A minibinder against archaeal AIF-6

The starting design is a helical minibinder of 68 residues that lays its second and third helices across loops and short helices of the archaeal protein AIF-6. Helix 2 supplies most of the hydrogen bonds, while helix 3 presents a largely nonpolar face.

Target sequence: MQIVNFYNNPNIGIFFYTTDKFTIIPTITPENIKKELKTELKTELVETNIYNSSAVSIFLAGDEKVLFAPNIINKDERKILEKIKGIKLVILDTKLNALGNNIIINKNTAFVNPNFEDKTVKMIEENGYKVVKGRIGEVDTVGANIVKFGDKALITPDATNDEIKILNKELGLECEKGMINNSKIVKSGVIVNRNGMLISNYAMGSEMLLLEELWRNGY

Starting binder sequence: DKLDEALKLFDELVEKPDEVKMSNRDKSKKLSEVINDLAAAVDTSDDDDVKEKLMKKFKKAVKHLIKL

Predicted complex (target, then binder):
Amino acid sequence: MQIVNFYNNPNIGIFFYTTDKFTIIPTITPENIKKELKTELKTELVETNIYNSSAVSIFLAGDEKVLFAPNIINKDERKILEKIKGIKLVILDTKLNALGNNIIINKNTAFVNPNFEDKTVKMIEENGYKVVKGRIGEVDTVGANIVKFGDKALITPDATNDEIKILNKELGLECEKGMINNSKIVKSGVIVNRNGMLISNYAMGSEMLLLEELWRNGY
Amino acid sequence: DKLDEALKLFDELVEKPDEVKMSNRDKSKKLSEVINDLAAAVDTSDDDDVKEKLMKKFKKAVKHLIKL
């Protein structure tokens, strides 16, 4: 676990998209932060904005096999993403452009915002995922309210018991309720893969203990 | 409505930041919520002109969050 100071921002998970194979970082990322990301996550870094925004993780979803990106990305961004080795880039034609806030994937199942168009659901299925529509905390932006640590997850305190049961049954996720940076929007508070995790200097000690437990038991 | 609250907070935190008495930690937390709500509002709007205006606010909020 590494504490990082990214422009005094508690919500570092908005900016960085990571898998076990690569990490996508906005073009404004300082060199000291690049070093911390490489050391902790042990991945190559891919430098690009998404939709000309530094909020890279808001727009991207996927796993180590497929990277989903919205059709609003520009040509230069698309070219950079296409060069990432070992993954398939899939452009989704959808009104729900904030894919990272609307999709969570585990064990070849995508749990998605219930308002995704049928055409988009079919495209996700054609790329190897069972699709389950649902809500977390009774809101549609499911990806913002959960962060996975392998087969474990931290989930917003607003999640219902039925939502947690569905995530366990359909995705194989064992969820524990909690907050990061005293925020219910847990996806934005941590960057995590199999090799490590980064949090802001705003995280509380009790939050850090829970995150370490989830990470150790989820991989 | 979440959009109405997000637009009010956007104006307070991004357009008139000196008028708000709150810590940078609390500003960053609330602005991150605004960013997520603006992204959702762009996605659910049926009007292309409204989408463009909301996306501009979203991008401005992200830039402001980085500078806090």
């Amino acid at each position: 676990m590494q504490i990082v100071n990214f422009y005094n921002n508690p919500n570092i998970g908005i900016f960085f998209y990571t898998t076990d194979k690569f990490t996508i970082i906005p073009t404004i990322t300082p060199e000291n932060i690049k070093k911390e990301l490489k050391t902790e996550l042990k991945t190559e870094l891919v430098e690009t904005n998404i939709y000309n925004s530094s909020a890279v993780s808001i727009f991207l979803a996927g796993d180590e096999k497929v990277l989903f990106a919205p059709n609003i990305i520009n040509k230069d961004e698309r070219k950079i993403l296409e060069k990432i080795k070992g993954i398939k880039l899939v452009i989704l034609d959808t009104k729900l452009n904030a894919l990272g806030n609307n999709i969570i994937i585990n064990k070849n199942t995508a749990f998605v915002n219930p308002n995704f168009e049928d055409k988009t659901v079919k495209m996700i299925e054609e790329n190897g995922y069972k699709v389950v529509k649902g809500r977390i905390g009774e809101v549609d932006t499911v990806g913002a309210n959960i962060v996975k640590f392998g087969d474990k997850a931290l989930i917003t305190p607003d999640a219902t018991n039925d939502e947690i049961k569905i995530l366990n049954k359909e995705l194989g996720l064992e969820c524990e309720k909690g907050m990061i940076n005293n925020s219910k929007i847990v996806k934005s508070g941590v960057i995590v893969n199999r090799n490590g995790m980064l949090i802001s200097n705003y995280a509380m000690g009790s939050e850090m203990l829970l995150l370490e437990e989830l990470w150790r038991n989820g991989y | 409505d979440k959009l109405d609250e997000a637009l009010k907070l956007f104006d307070e935190l991004v357009e008139k930041p000196d008028e708000v008495k709150m810590s940078n930690r609390d500003k960053s937390k609330k602005l991150s919520e605004v960013i997520n709500d603006l992204a959702a509002a762009v996605d659910t709007s049926d009007d292309d002109d409204v989408k463009e205006k909301l996306m501009k606010k979203f991008k401005k909020a992200v830039k402001h969050l980085i500078k806090l």

Every structure and every effect on binding described here is computed by a predictive model, and none is measured. Each mutant carries one mutation in the binder and is compared with the running best from which it is made.

The first mutant, L65F, enlarges a helix 3 leucine that rests against target N9 and F15. It is disfavored by the calculation. The mutant cannot be placed reliably on the target, so crowding by the rigid ring is only a possible explanation.

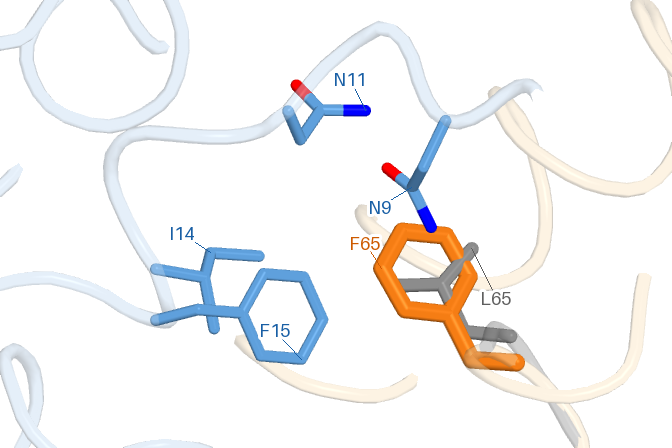
L65F beside target N9, N11, I14 and F15, with the old side chain gray, the new one orange and target residues blue. Only one of the repeated predictions is pictured each time, with dashes for its possible hydrogen bonds; the text follows the consensus of the predictions, so the two can differ.

On helix 2, S32L replaces a serine that touches and hydrogen-bonds to target N11. The mutation is predicted to strengthen binding greatly and is carried forward. Leucine gives up the hydrogen bond but stays against N11 and reaches target I14, I185 and S188. Covering this partly nonpolar patch probably outweighs the lost bond.

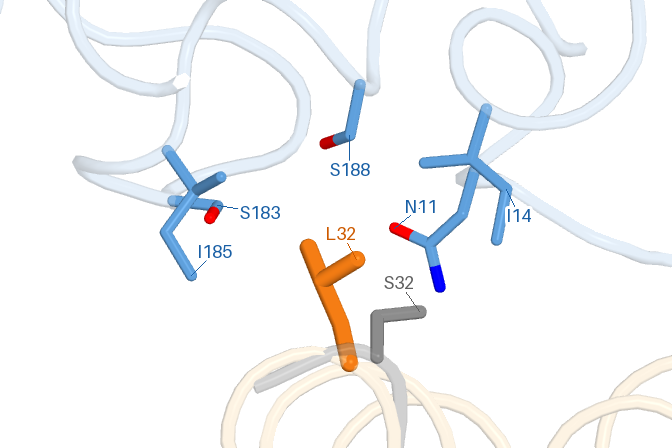
S32L with target N11, I14, I185 and S188.

M55L puts a branched side chain in place of the helix 3 methionine lying on target Y51. Binding is predicted to weaken, and methionine stays. Leucine still meets Y51, but binder K59 no longer packs against that ring, while binder D43 gains contact with target N97. The flexible, unbranched methionine may allow a better fit around the tyrosine.

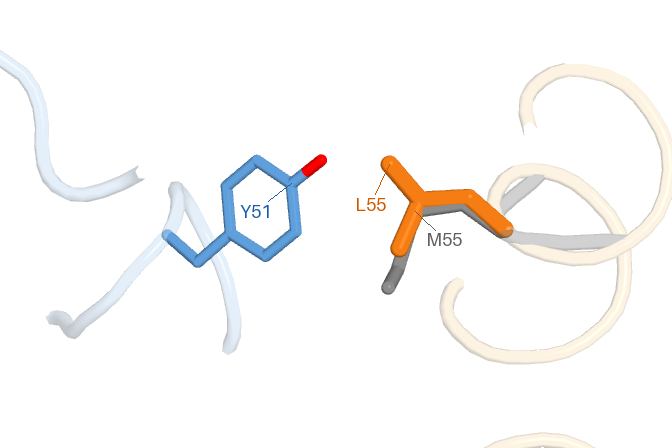
M55L with target Y51.

F58Y adds a hydroxyl to the helix 3 phenylalanine that sits against target I58 and F59. The calculation strongly disfavors it. No dependable bound arrangement emerges, leaving the cause uncertain, although a hydroxyl may be poorly accommodated among these nonpolar neighbors.

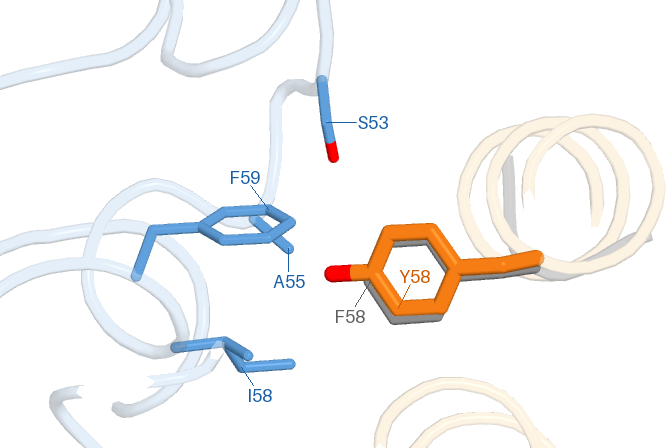
F58Y with target S53, A55, I58 and F59.

M55R gives a positive charge to the position where methionine contacts target Y51. This is predicted to impair binding severely. Arginine keeps the contact and even hydrogen-bonds to Y51, so the contacts alone do not explain the loss. Partly shielding its charge from water may cost more than the bond returns.

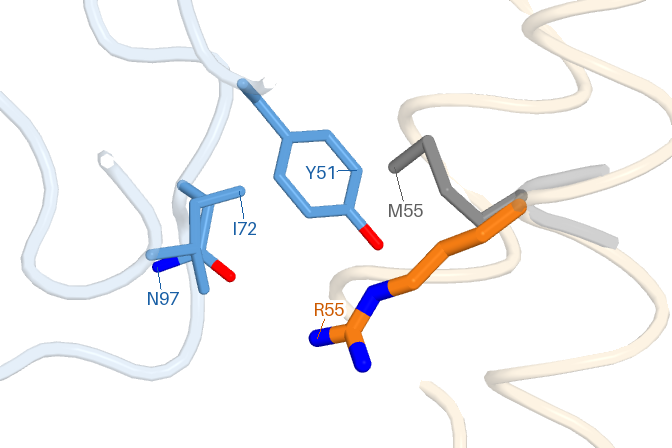
M55R with target Y51, I72 and N97.

N36H exchanges a helix 2 asparagine, hydrogen-bonded to target N101, for histidine. The calculation favors this mutant, which becomes the running best. Histidine preserves the bond in this model and also leans on target I185. Its ring probably helps by extending the packing around binder L32 while remaining polar.

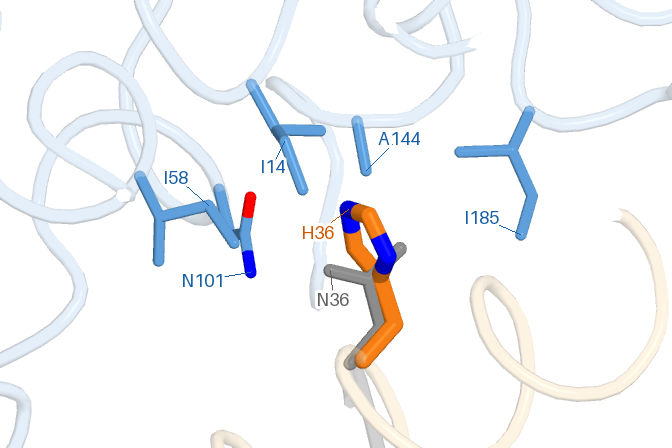
N36H with target I14, I58, N101 and I185.

K59Y alters a helix 3 lysine that lies along target Y51 and hydrogen-bonds to its backbone. Weaker binding is predicted, so lysine is retained. Tyrosine maintains the backbone bond but packs against target N52 and S53 instead, which suggests that these polar residues are a poor substitute for the surface of Y51.

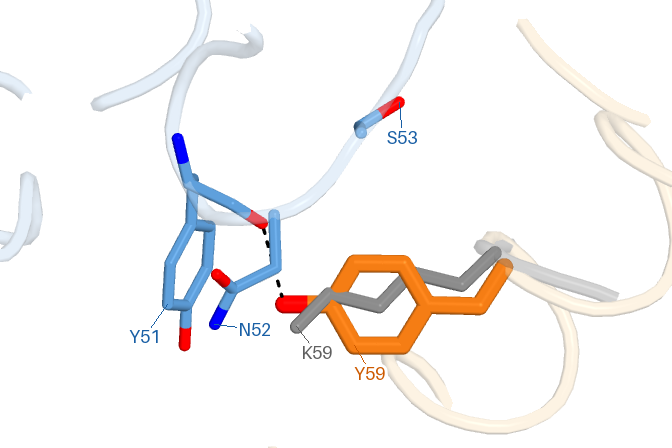
K59Y with target Y51, N52 and S53.

In R25M, methionine replaces a helix 2 arginine that rests on target Y202 and bonds to its backbone. Predicted binding is essentially unchanged, and the running best stands. Methionine loses the hydrogen bond but touches target P10 and N181 as well as Y202, so broader packing may offset the loss.

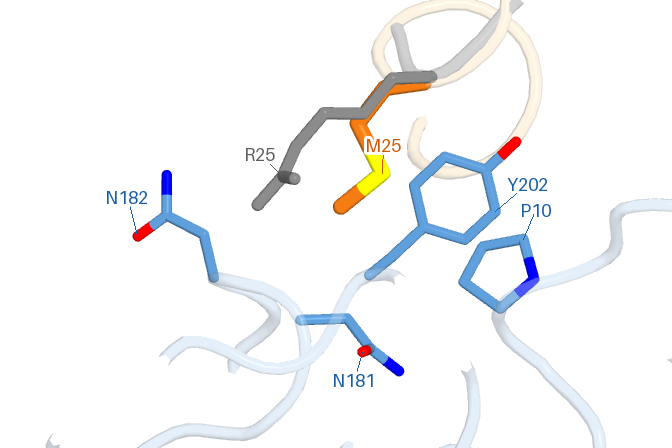
R25M with target P10, N181 and Y202.

K51R keeps the charge of a helix 3 lysine that only grazes target K95. It is predicted to improve binding and joins S32L and N36H in the running best. Arginine lies against K95 and hydrogen-bonds both to that residue's backbone and to target N97. Its longer reach and broad guanidinium group likely engage acceptors that lysine misses.

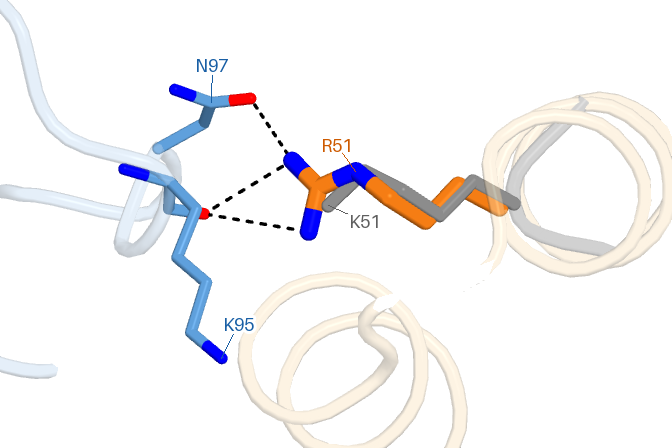
K51R with target K95 and N97.

L32R replaces the leucine that now nestles among target N11, I185 and S188. A large loss of binding is predicted. Arginine retains these neighbors and forms hydrogen bonds to target N11 and S183, yet these apparently cannot repay the cost of confining a charge beside I185. Of the residues tried here, the nonpolar one fares best.

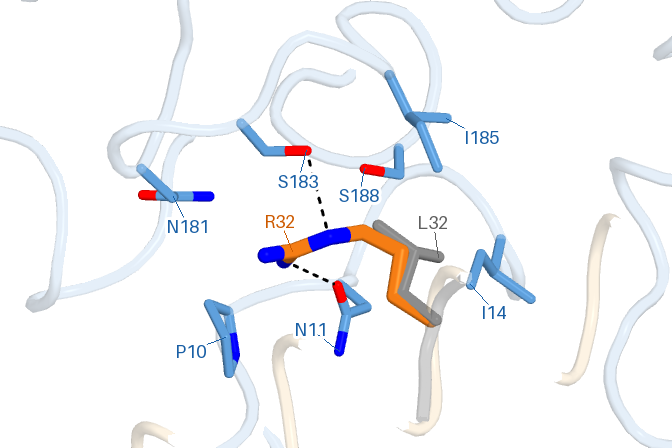
L32R with target N11, S183, I185 and S188.

D43L removes a helix 2 carboxylate that hydrogen-bonds to target N102 and to the backbone of N97 and A98, next to L96. The mutant is heavily disfavored by the calculation. Leucine touches target L96 and N97 but forms none of those bonds, and binder R51 loses its bond to the target K95 backbone. Aspartate seems to anchor a polar network along this loop.

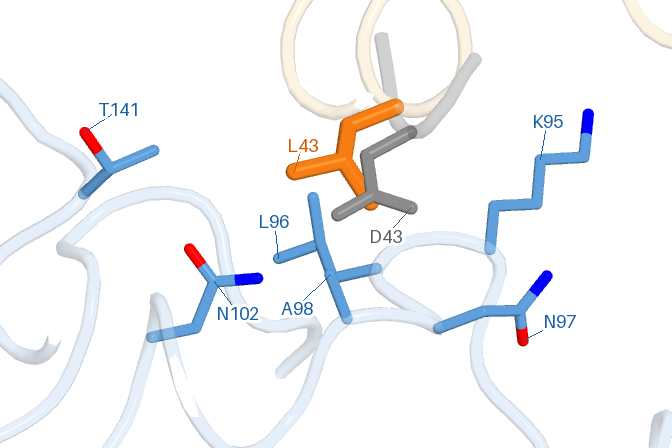
D43L with target K95, L96, N97, A98 and N102.

L65M changes the leucine that contacts target N9 and F15 and now bonds to N9 through its own backbone. The calculation shows no clear preference, and leucine remains. Methionine spreads onto target N11 and I14 as well but lacks the backbone bond, perhaps an even exchange. Its flexibility may let it fit more easily than phenylalanine.

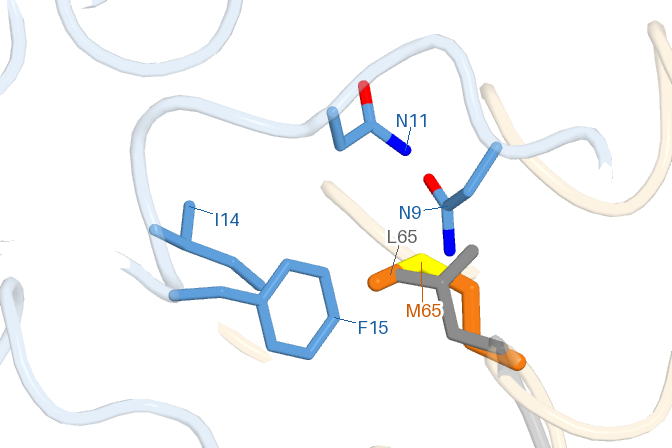
L65M with target N9, N11, I14 and F15.

T44M lengthens a helix 2 residue that has no persistent contact with the target. Predicted binding stays about level, and the mutation is not kept. Methionine reaches target N115, but touching a polar residue at the rim probably buries little nonpolar surface.

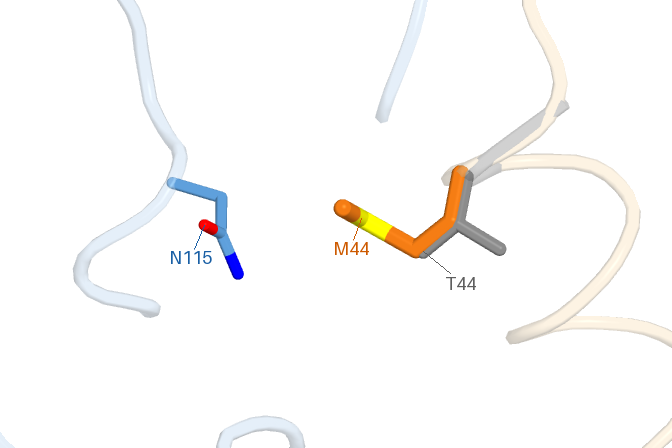
T44M with target N115.

F58Y returns, now in a binder carrying H36 and R51, where the phenylalanine meets target A55, I58 and F59. It is again predicted to weaken binding greatly. Tyrosine stays on I58 and F59 but leaves A55. Binder H36 gains contact with target I58, while binder D43 loses its bond to the target A98 backbone. The hydroxyl may be costly to bury and may also shift the binder's seating.

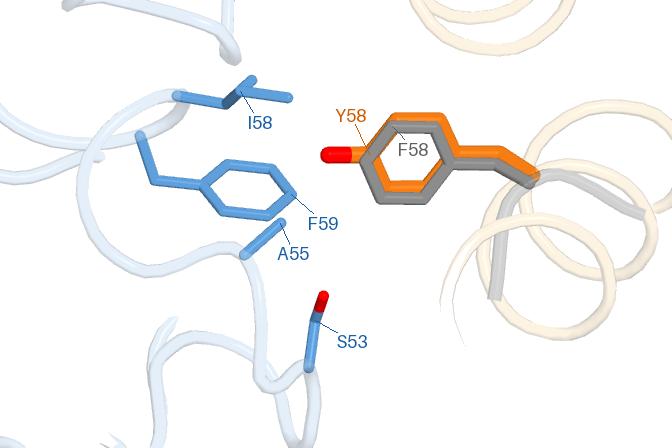
F58Y in the later binder, with target S53, A55, I58 and F59.

A40Y places a large ring on helix 2, where alanine just brushes target T141. The calculation neither favors nor disfavors it, so alanine stays. Tyrosine lies against target D140 and T141 and hydrogen-bonds to D140, and binder V62 picks up target S54. Water may serve these polar groups about as well.

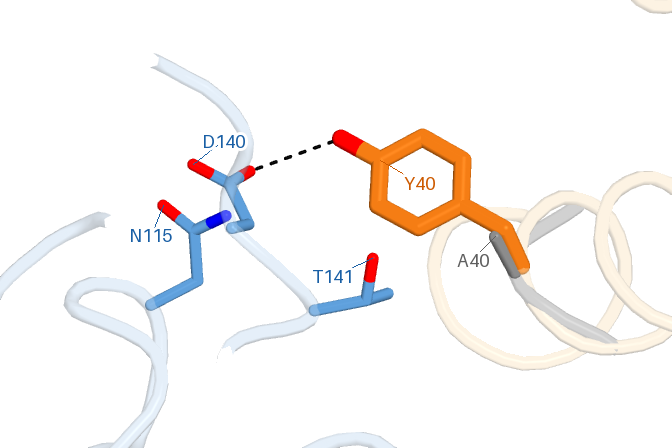
A40Y with target N115, D140 and T141.

I35V shortens a helix 2 isoleucine in marginal contact with target I14 and I58. Little change in binding is predicted, and isoleucine is kept. Valine skims the same residues, suggesting that the extra carbon contributes little to the interface.

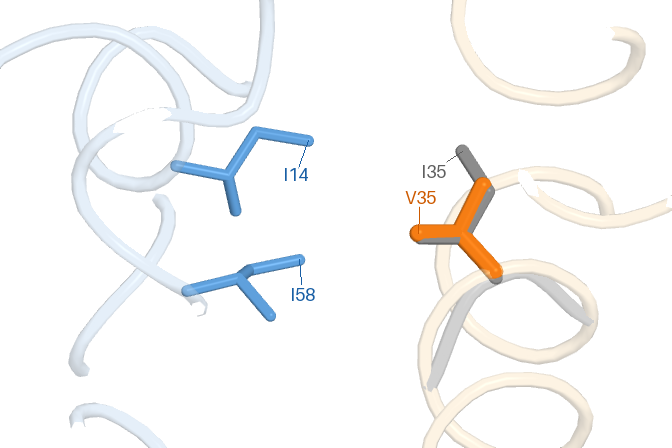
I35V with target I14 and I58.

I66S puts a small polar residue near the end of helix 3, where isoleucine meets target Y7, F15 and I28. Binding is predicted to remain much the same, and the running best is unchanged. Serine touches only F15. Binder S28 and L65 lose their hydrogen bonds to target N11 and N9, respectively, while binder V62 gains contact with target S54. The contacts do not explain this tolerance.

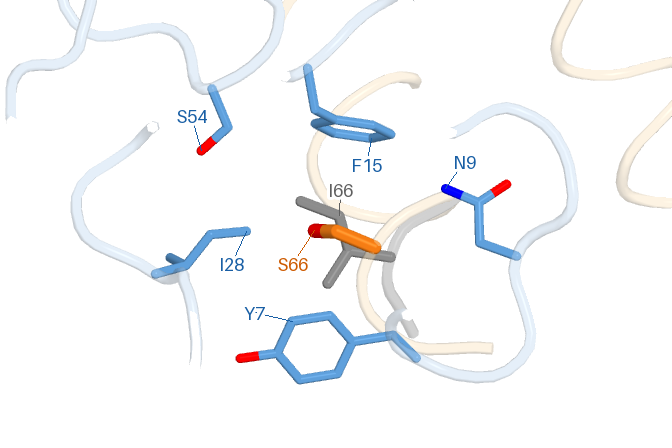
I66S with target Y7, F15 and I28.

The best design overall is S32L+N36H+K51R. Its interface is modelled with confidence, and it is predicted to bind far more strongly than the starting design.

Final binder sequence: DKLDEALKLFDELVEKPDEVKMSNRDKSKKLLEVIHDLAAAVDTSDDDDVREKLMKKFKKAVKHLIKL

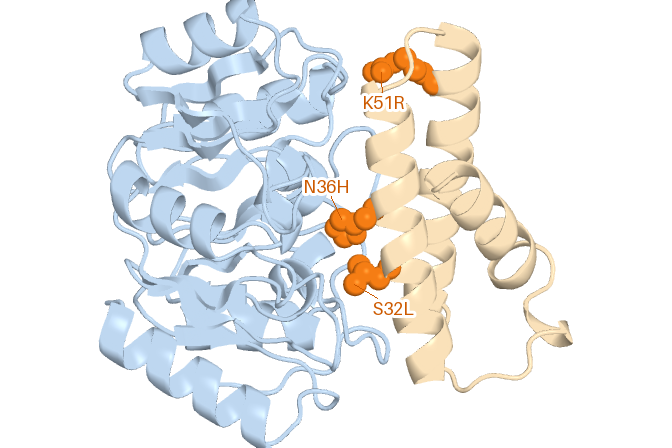
The final complex, with the target pale blue, the binder pale orange and the side chains of S32L+N36H+K51R as orange spheres.

Against AIF-6, the predictions favor a nonpolar center flanked by well-placed hydrogen bonds. On binder helix 2, they favor leucine at 32 and histidine at 36, both against target I185. The histidine's bond to target N101 is absent from the final model, so its packing may matter more. On helix 3, they favor phenylalanine at 58 against target A55, I58 and F59, and the long, flexible chains of M55 and K59 around target Y51. The target loop from K95 to A98 is best served by polar partners, aspartate at binder position 43 to accept hydrogen bonds and arginine at 51 to donate them.

Binder positions 25, 35, 40, 44 and 66 tolerate the mutations tried without clear gain, and 65 accepts methionine. The predictions argue against arginine at 32 or 55, a hydroxyl on the ring at 58 and a nonpolar replacement at 43. Less strongly, they disfavor leucine at 55, tyrosine at 59 and, with an uncertain structure, phenylalanine at 65.